Designing a minibinder for a Bacillaceae NUDIX protein

The target is a NUDIX domain-containing protein from Bacillaceae. The site in question is mostly a surface of beta strands, bordered by loops and a stretch of helix. Every structure and binding outcome here is computed from models of the complex, not measured.

The target sequence: MQRIANCIIQYEGRILLLKKPRRGWWYLPGGKIIHEELLPDAIKREVYEETGLTVKSPVLRGILTHLVLDEDTYIEKRTMFIFQADSFTGTVNEKSAEGELAWVRVEDLSEMAMDEADRTVIKAVLEKKELLYGTFIYDHRRELQSHKMEFSSNTLS

The starting binder, a helical design of 87 residues: HEESEEDFFDEEALEELEREMNEYLRFIFEAIRAHNGDSPSSPKLFPQLLRFAKSTFKDLARVQGLSISDEEIQKLSLRAVLAQLSQ

Predicted complex (target, then binder):
């Protein structure tokens, strides 16, 4: 079971994205949660390692579940936690070991080379303050078969 | 007399966490049904859904910084899965 934490970091109408060299795609800063780490600590560590920024009071905004279906059995579950932060300290590392960093205007997301699921999630999180649920079902070849997204009716503060 | 204020605070936090879990599990089960029509009560799915619920419950507790025993996670997860099957 894999757990990933990503952060939407906002500053003056922009969000921070990382372009990874392998695909040339843009991603949210973040990474795998290791050991028994608390999620707020994990996202602060990952963001600092990748960007040089220390986010303040990151807030959970989304929980995305990825399921792999093999025949009639769900054999894999990956959980992605989406945090949002609009305050931070530090200076962006222009040369990250992970790739190129850029502050991208929210209205320019449609032009970015990135996963459509990620683009849709970012827009949803920026639209509403409620917790976003997402479930993505893949076949055994890791091809997306279906997905749904819904805002929680609960307030998890 | 070790009844601490944490008992009341933990109880309220656990109730909120259980509500979040139930809503999230409902959403997951609805997505599975929409995809392939399987019933959550299917003998093949129940153990898988219980494992998913336990993992998800632990993850949500970690999001909120709650320390919850494996025994409590098992109890709450089973209750949540059974609640979905009653629908």
């Amino acid at each position: 079971m894999q757990r990933i934490a990503n952060c939407i970091i906002q500053y003056e109408g922009r969000i921070l994205l990382l372009k990874k060299p392998r695909r040339g795609w843009w991603y949210l800063p973040g990474g795998k949660i290791i050991h028994e780490e608390l999620l707020p600590d994990a996202i602060k560590r990952e963001v600092y390692e990748e960007t040089g920024l220390t986010v303040k009071s990151p807030v959970l905004r989304g929980i995305l579940t990825h399921l792999v279906l093999d025949e009639d059995t769900y054999i894999e579950k990956r959980t992605m936690f989406i945090f949002q932060a609009d305050s931070f300290t530090g200076t962006v590392n222009e040369k990250s070991a992970e790739g190129e960093l850029a502050w991208v205007r929210v209205e320019d997301l449609s032009e970015m080379a990135m996963d459509e699921a990620d683009r849709t999630v970012i827009k949803a999180v920026l639209e509403k303050k409620e917790l976003l649920y997402g479930t993505f079902i893949y076949d055994h070849r890791r091809e997306l078969q279906s997905h749904k997204m819904e805002f929680s009716s609960n307030t998890l503060s | 007399h070790e009844e601490s204020e944490e008992d009341f605070f933990d109880e309220e936090a656990l109730e909120e966490l259980e509500r979040e879990m139930n809503e999230y599990l409902r959403f997951i089960f609805e997505a599975i049904r929409a995809h392939n029509g399987d019933s959550p009560s299917s003998p093949k799915l129940f153990p898988q859904l219980l494992r998913f619920a336990k993992s998800t419950f632990k993850d949500l507790a970690r999001v909120q910084g709650l320390s919850i025993s494996d025994e409590e996670i098992q109890k709450l997860s089973l209750r949540a899965v059974l609640a979905q099957l009653s629908q």

At the outset, the binder has no reliable placement on the target. Each mutant is compared with the incumbent, the best design so far, and all changes are to the binder.

We begin in helix 1 with E20A/E23K, which leaves predicted affinity about level. Replacing these acids makes the helix more positive, but no dependable pose emerges, and the starting design stays.

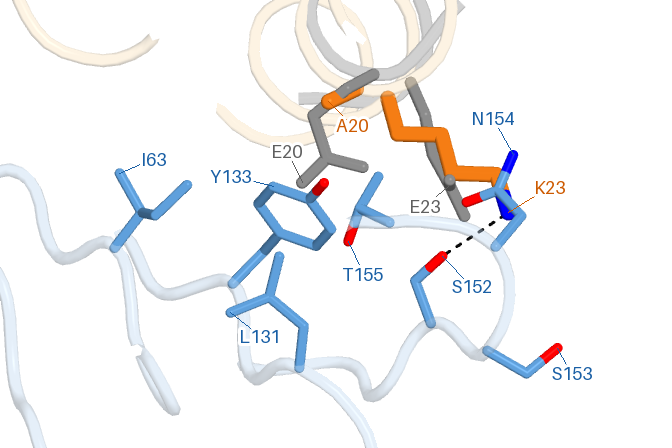
E20A/E23K near target Y133, S152 and N154, with old side chains gray, new ones orange and target residues blue. Each close-up shows one of several predicted models, with close polar atoms joined by dashes; a bond that most other predictions lack is treated as absent in the text.

S55V, in helix 2, also makes no real difference to predicted binding. Trading a hydroxyl for a small hydrophobic branch leaves the placement just as uncertain.

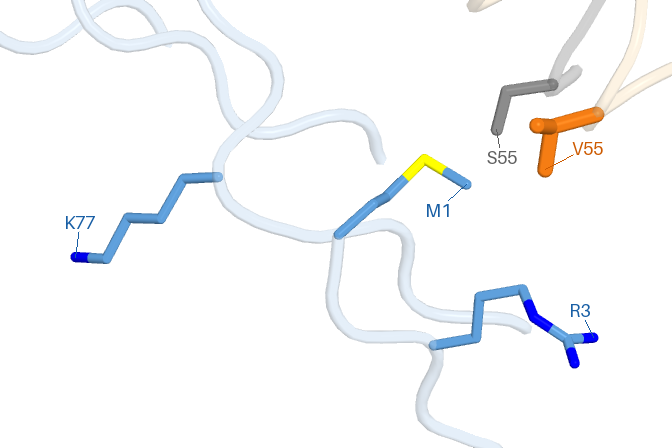
S55V with target M1, R3 and K77.

E20A/A34Q is predicted to strengthen binding, and it becomes the incumbent. The binder now settles into a pose, with A20 against target L156 and Q34 grazing target K148. Alanine plausibly suits a leucine neighbor better than glutamate does, though neither change is tested alone.

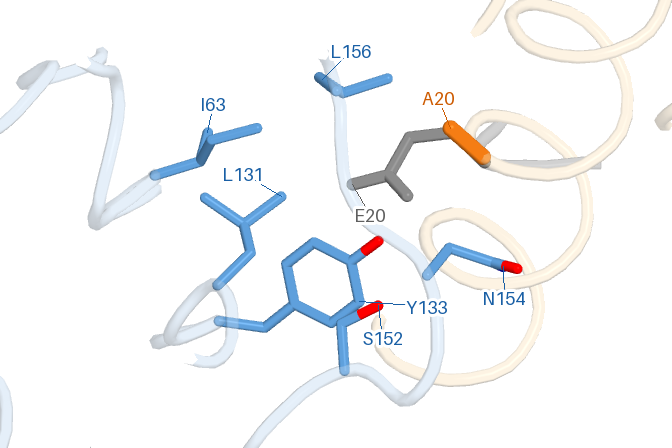
E20A with target I63, Y133 and L156.

With F27V/L45V/F52V, predicted affinity rises again, and all three changes are kept. V27 retains the phenylalanine's contacts with target Y133, G134, K148 and E150, while giving up T135 and M149. In helix 2, position 45 trades a light touch on target Y74 for one on D72, and position 52 moves from target L67 and E76 to Y74. Binder Y24 also gains a hydrogen bond to the backbone of target T65. Smaller side chains may let the helices seat better.

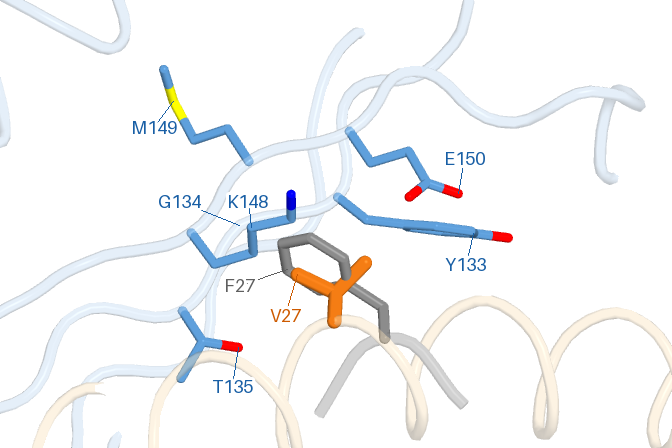
F27V with target Y133, G134, K148 and E150.

D59T is predicted to weaken binding sharply. The aspartate forms salt bridges with target R3 and K77, hydrogen bonds to T79, and lies against T79 and F81. With threonine, the pose becomes unreliable. Since this is a single change, it suggests that a negative charge beside those basic residues helps anchor helix 2.

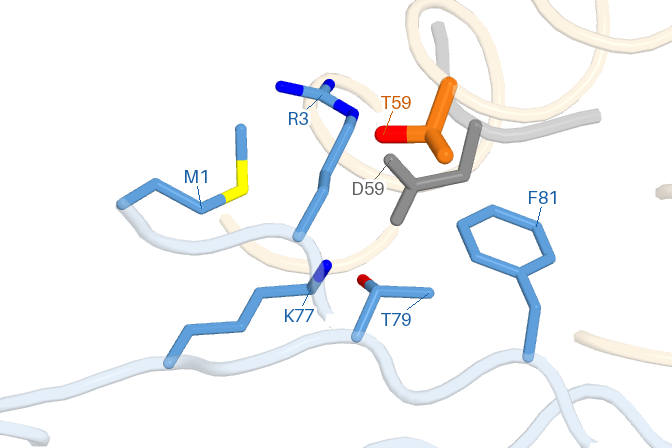
D59T overlaid on the incumbent's pose, with target R3, K77, T79 and F81.

V27W/S55W is expected to be a weaker binder. V27 lies over target Y133 and G134, while S55 touches target M1 and hydrogen bonds to K77. The tryptophan version has no clear placement, perhaps because one or both rings are too bulky.

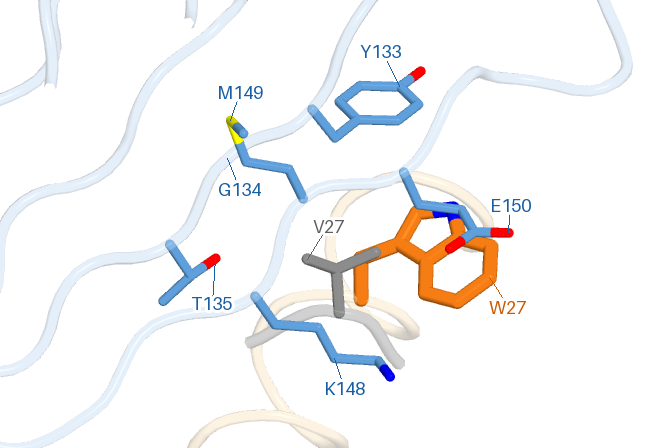
V27W with target Y133, G134, K148 and E150.

Under T56E, the modelled interaction gets much weaker, and the pose is no longer dependable. The threonine only brushes target K77, so its contacts do not explain the drop. A nearby lysine is evidently no guarantee that an acid will fit.

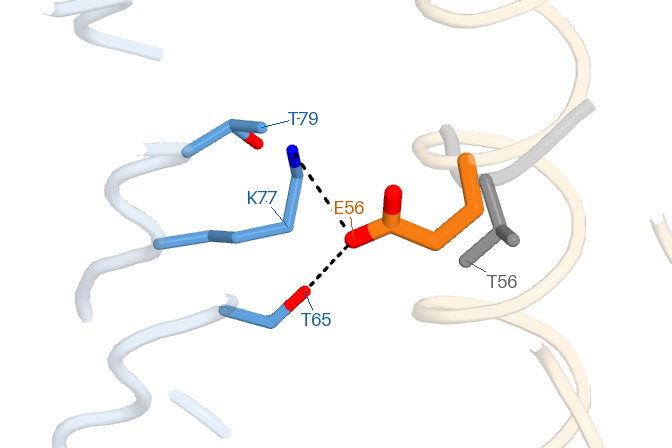
T56E with target T65, K77 and T79.

Predicted affinity falls steeply for E23G/D59G, which has no settled pose. Gone are E23's hydrogen bonds to target S152 and S153, its contact with Y133, and the salt bridges of D59. Glycine also tends to destabilize helices, so there are several possible causes.

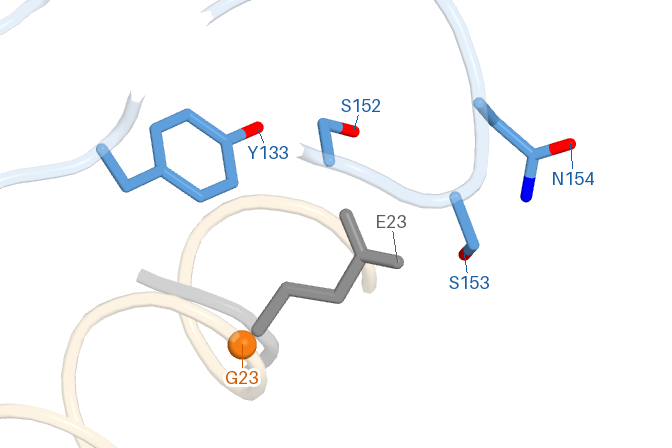
E23G overlaid on the incumbent's pose, with target Y133, S152 and S153.

A20G/D59W is expected to bind far more weakly, and its placement is uncertain too. Glycine removes the methyl group that meets target L156, and tryptophan offers no charge to target R3 and K77.

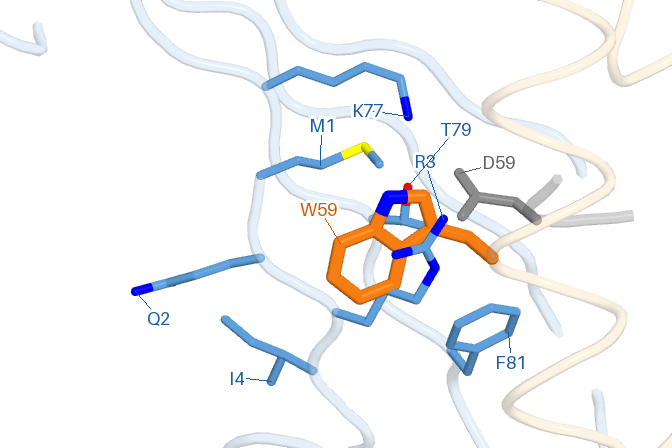
D59W overlaid on the incumbent's pose, with target R3, K77, T79 and F81.

For K58E/D59G, the prediction is much weaker binding. K58 only skims target R3, so an acid there might seem a substitute for D59. Yet no reliable pose forms, which suggests that moving the charge one position along cannot make up for glycine at 59.

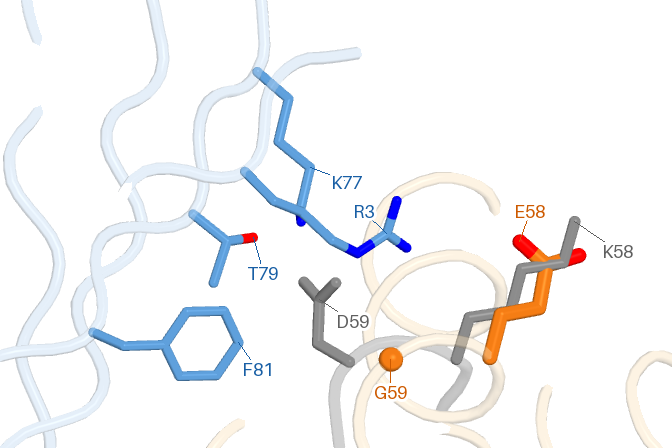
K58E/D59G overlaid on the incumbent's pose, with target R3, K77, T79 and F81.

I28T/L60I is predicted to strengthen binding greatly, and it takes over as incumbent. Position 28 exchanges packing against target T65 for a hydrogen bond to target T135. The binder's L60 only grazes target I63 and L156, whereas I60 nestles against I63 and F81. Binder E23 also gains a hydrogen bond to target Y133, and binder T56 reaches F81, though binder Y24 loses its bond to the T65 backbone. The pair seems to match polar with polar and hydrophobic with hydrophobic, and the credit cannot be divided.

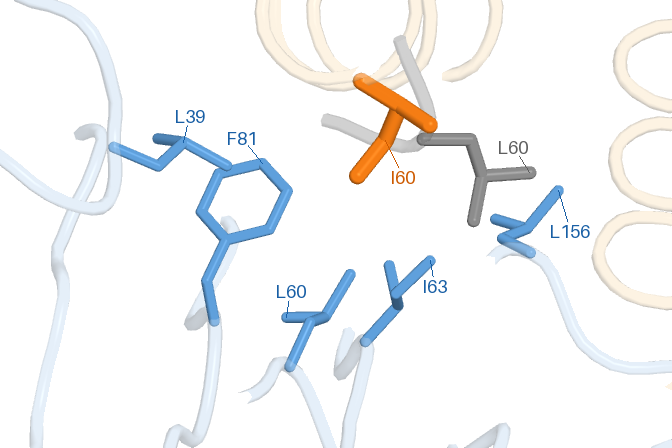
L60I with target I63 and F81, the old binder overlaid on the new pose.

With V45A/S55L/I60D, predicted affinity drops a long way. The pose shifts, and although L55 now leans on target K77, A45 loses target Y74 and D60 loses target I63 and F81. Helix 1 gives up contacts as well. A charge facing that hydrophobic patch is a likely culprit, though it is not isolated.

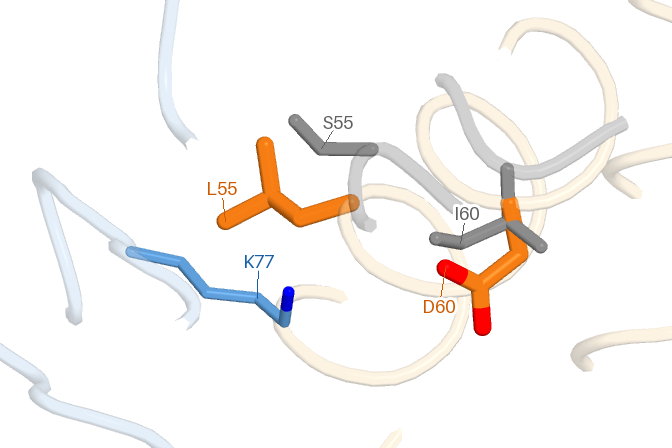
S55L/I60D with target K77, the old binder overlaid on the new pose.

V63L is expected to be a stronger binder, and we carry it forward. Valine already rests on target L39 and P40. Leucine keeps those and also reaches the target's L60, so its extra length probably fills this hydrophobic corner better. The predicted gain comes even though binder R62 now sits near the like charge of target R3.

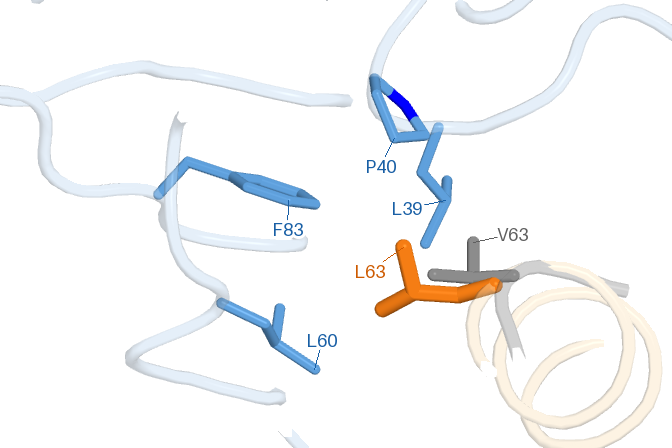
V63L with target L39, P40, L60 and F83.

T56R/D59W makes the modelled interaction far weaker. In the incumbent, T56 hydrogen bonds to target T79, D59 pairs with target R3, and both lie against F81. The mutant docks differently, with R56 bonding to target E76 and T135, and W59 against target T135, I137, H147 and K148. These new contacts apparently do not repay what is lost.

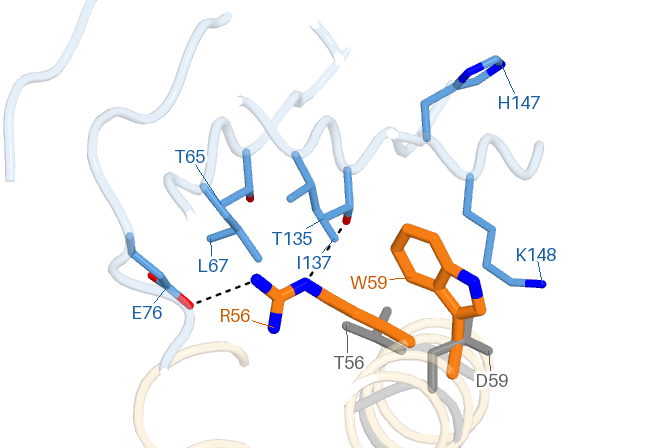
T56R/D59W with target E76, T135, I137 and K148, the old binder overlaid on the new pose.

R19H/R62D brings a large fall in predicted affinity. R19 hardly meets target N154, but R62 forms a salt bridge with target E36, hydrogen bonds to its backbone and rests on L38. Neither replacement holds a steady contact, and binder V52 and T56 lose contacts too. Removing the repulsion from R3 seems a poor trade for arginine's hold on that loop.

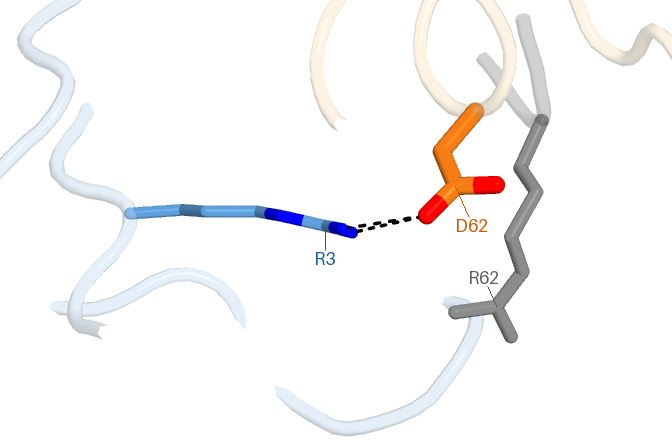
R62D with target R3, the old binder overlaid on the new pose.

A31L/I32T is predicted to weaken binding severely, leaving no trustworthy pose. A31 sits against target T135, and I32 against target L67. Leucine may crowd the first spot, while threonine offers less hydrophobic surface to the second.

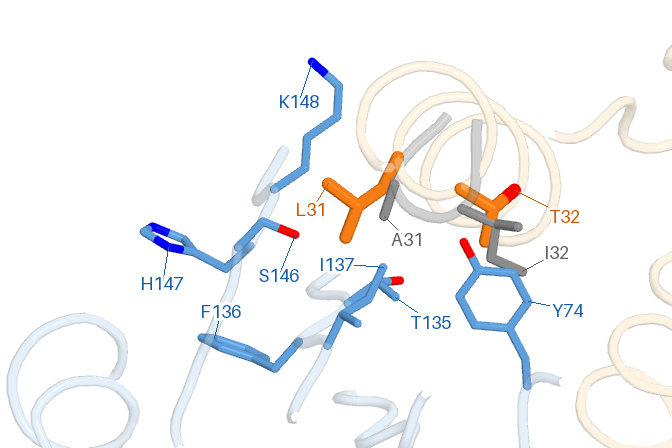
A31L/I32T with target Y74, T135 and I137.

E23K/R62G is expected to be a much weaker binder. E23 hydrogen bonds to target Y133, S152, S153 and N154, whereas lysine, which cannot accept such bonds, merely brushes Y133. G62 loses the hold on target E36 and L38, and binder T56 parts from target T79. Either change could account for the result.

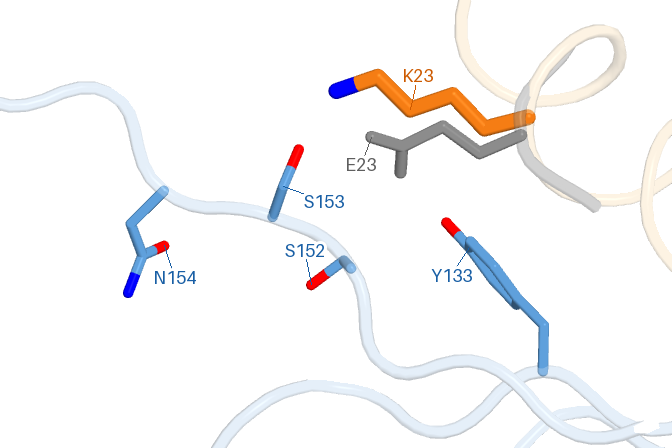
E23K with target Y133, S152, S153 and N154.

The best design overall is therefore the one carrying E20A/F27V/I28T/A34Q/L45V/F52V/L60I/V63L. It has a confidently modelled interface and is predicted to bind far more strongly than the start.

Its sequence: HEESEEDFFDEEALEELERAMNEYLRVTFEAIRQHNGDSPSSPKVFPQLLRVAKSTFKDIARLQGLSISDEEIQKLSLRAVLAQLSQ

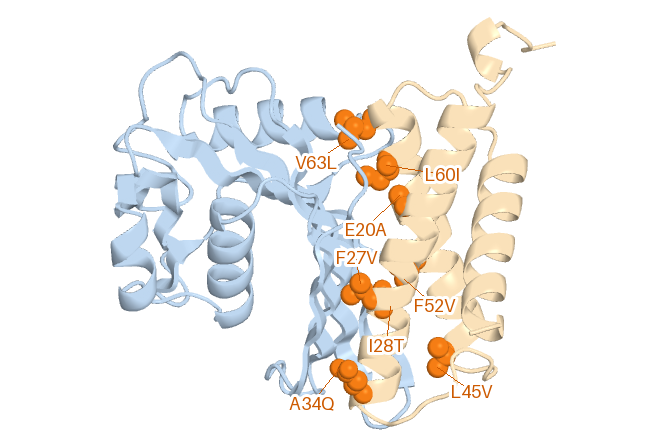
The final complex, with the target pale blue, the binder pale orange and side chains that differ from the start as orange spheres.

So what does this target want? On helix 2, the predictions favor aspartate at 59 beside target R3, threonine at 56 over target T79 and F81, and leucine at 63 against target L39, P40 and L60. Each of these is supported by a single change. Combined changes point to isoleucine at 60 on target I63 and F81, arginine at 62 for target E36, and valines at 45 and 52.

On helix 1, where the evidence all comes from combinations, the predictions favor glutamate at 23 for target Y133 and the S152 loop, threonine at 28 for target T135, and isoleucine at 32 for target L67, with compact side chains at 20, 27 and 31. They argue against replacing D59, putting charges at 56 or 60, stripping E23 or R62, and forcing bulky residues into places where small ones already fit.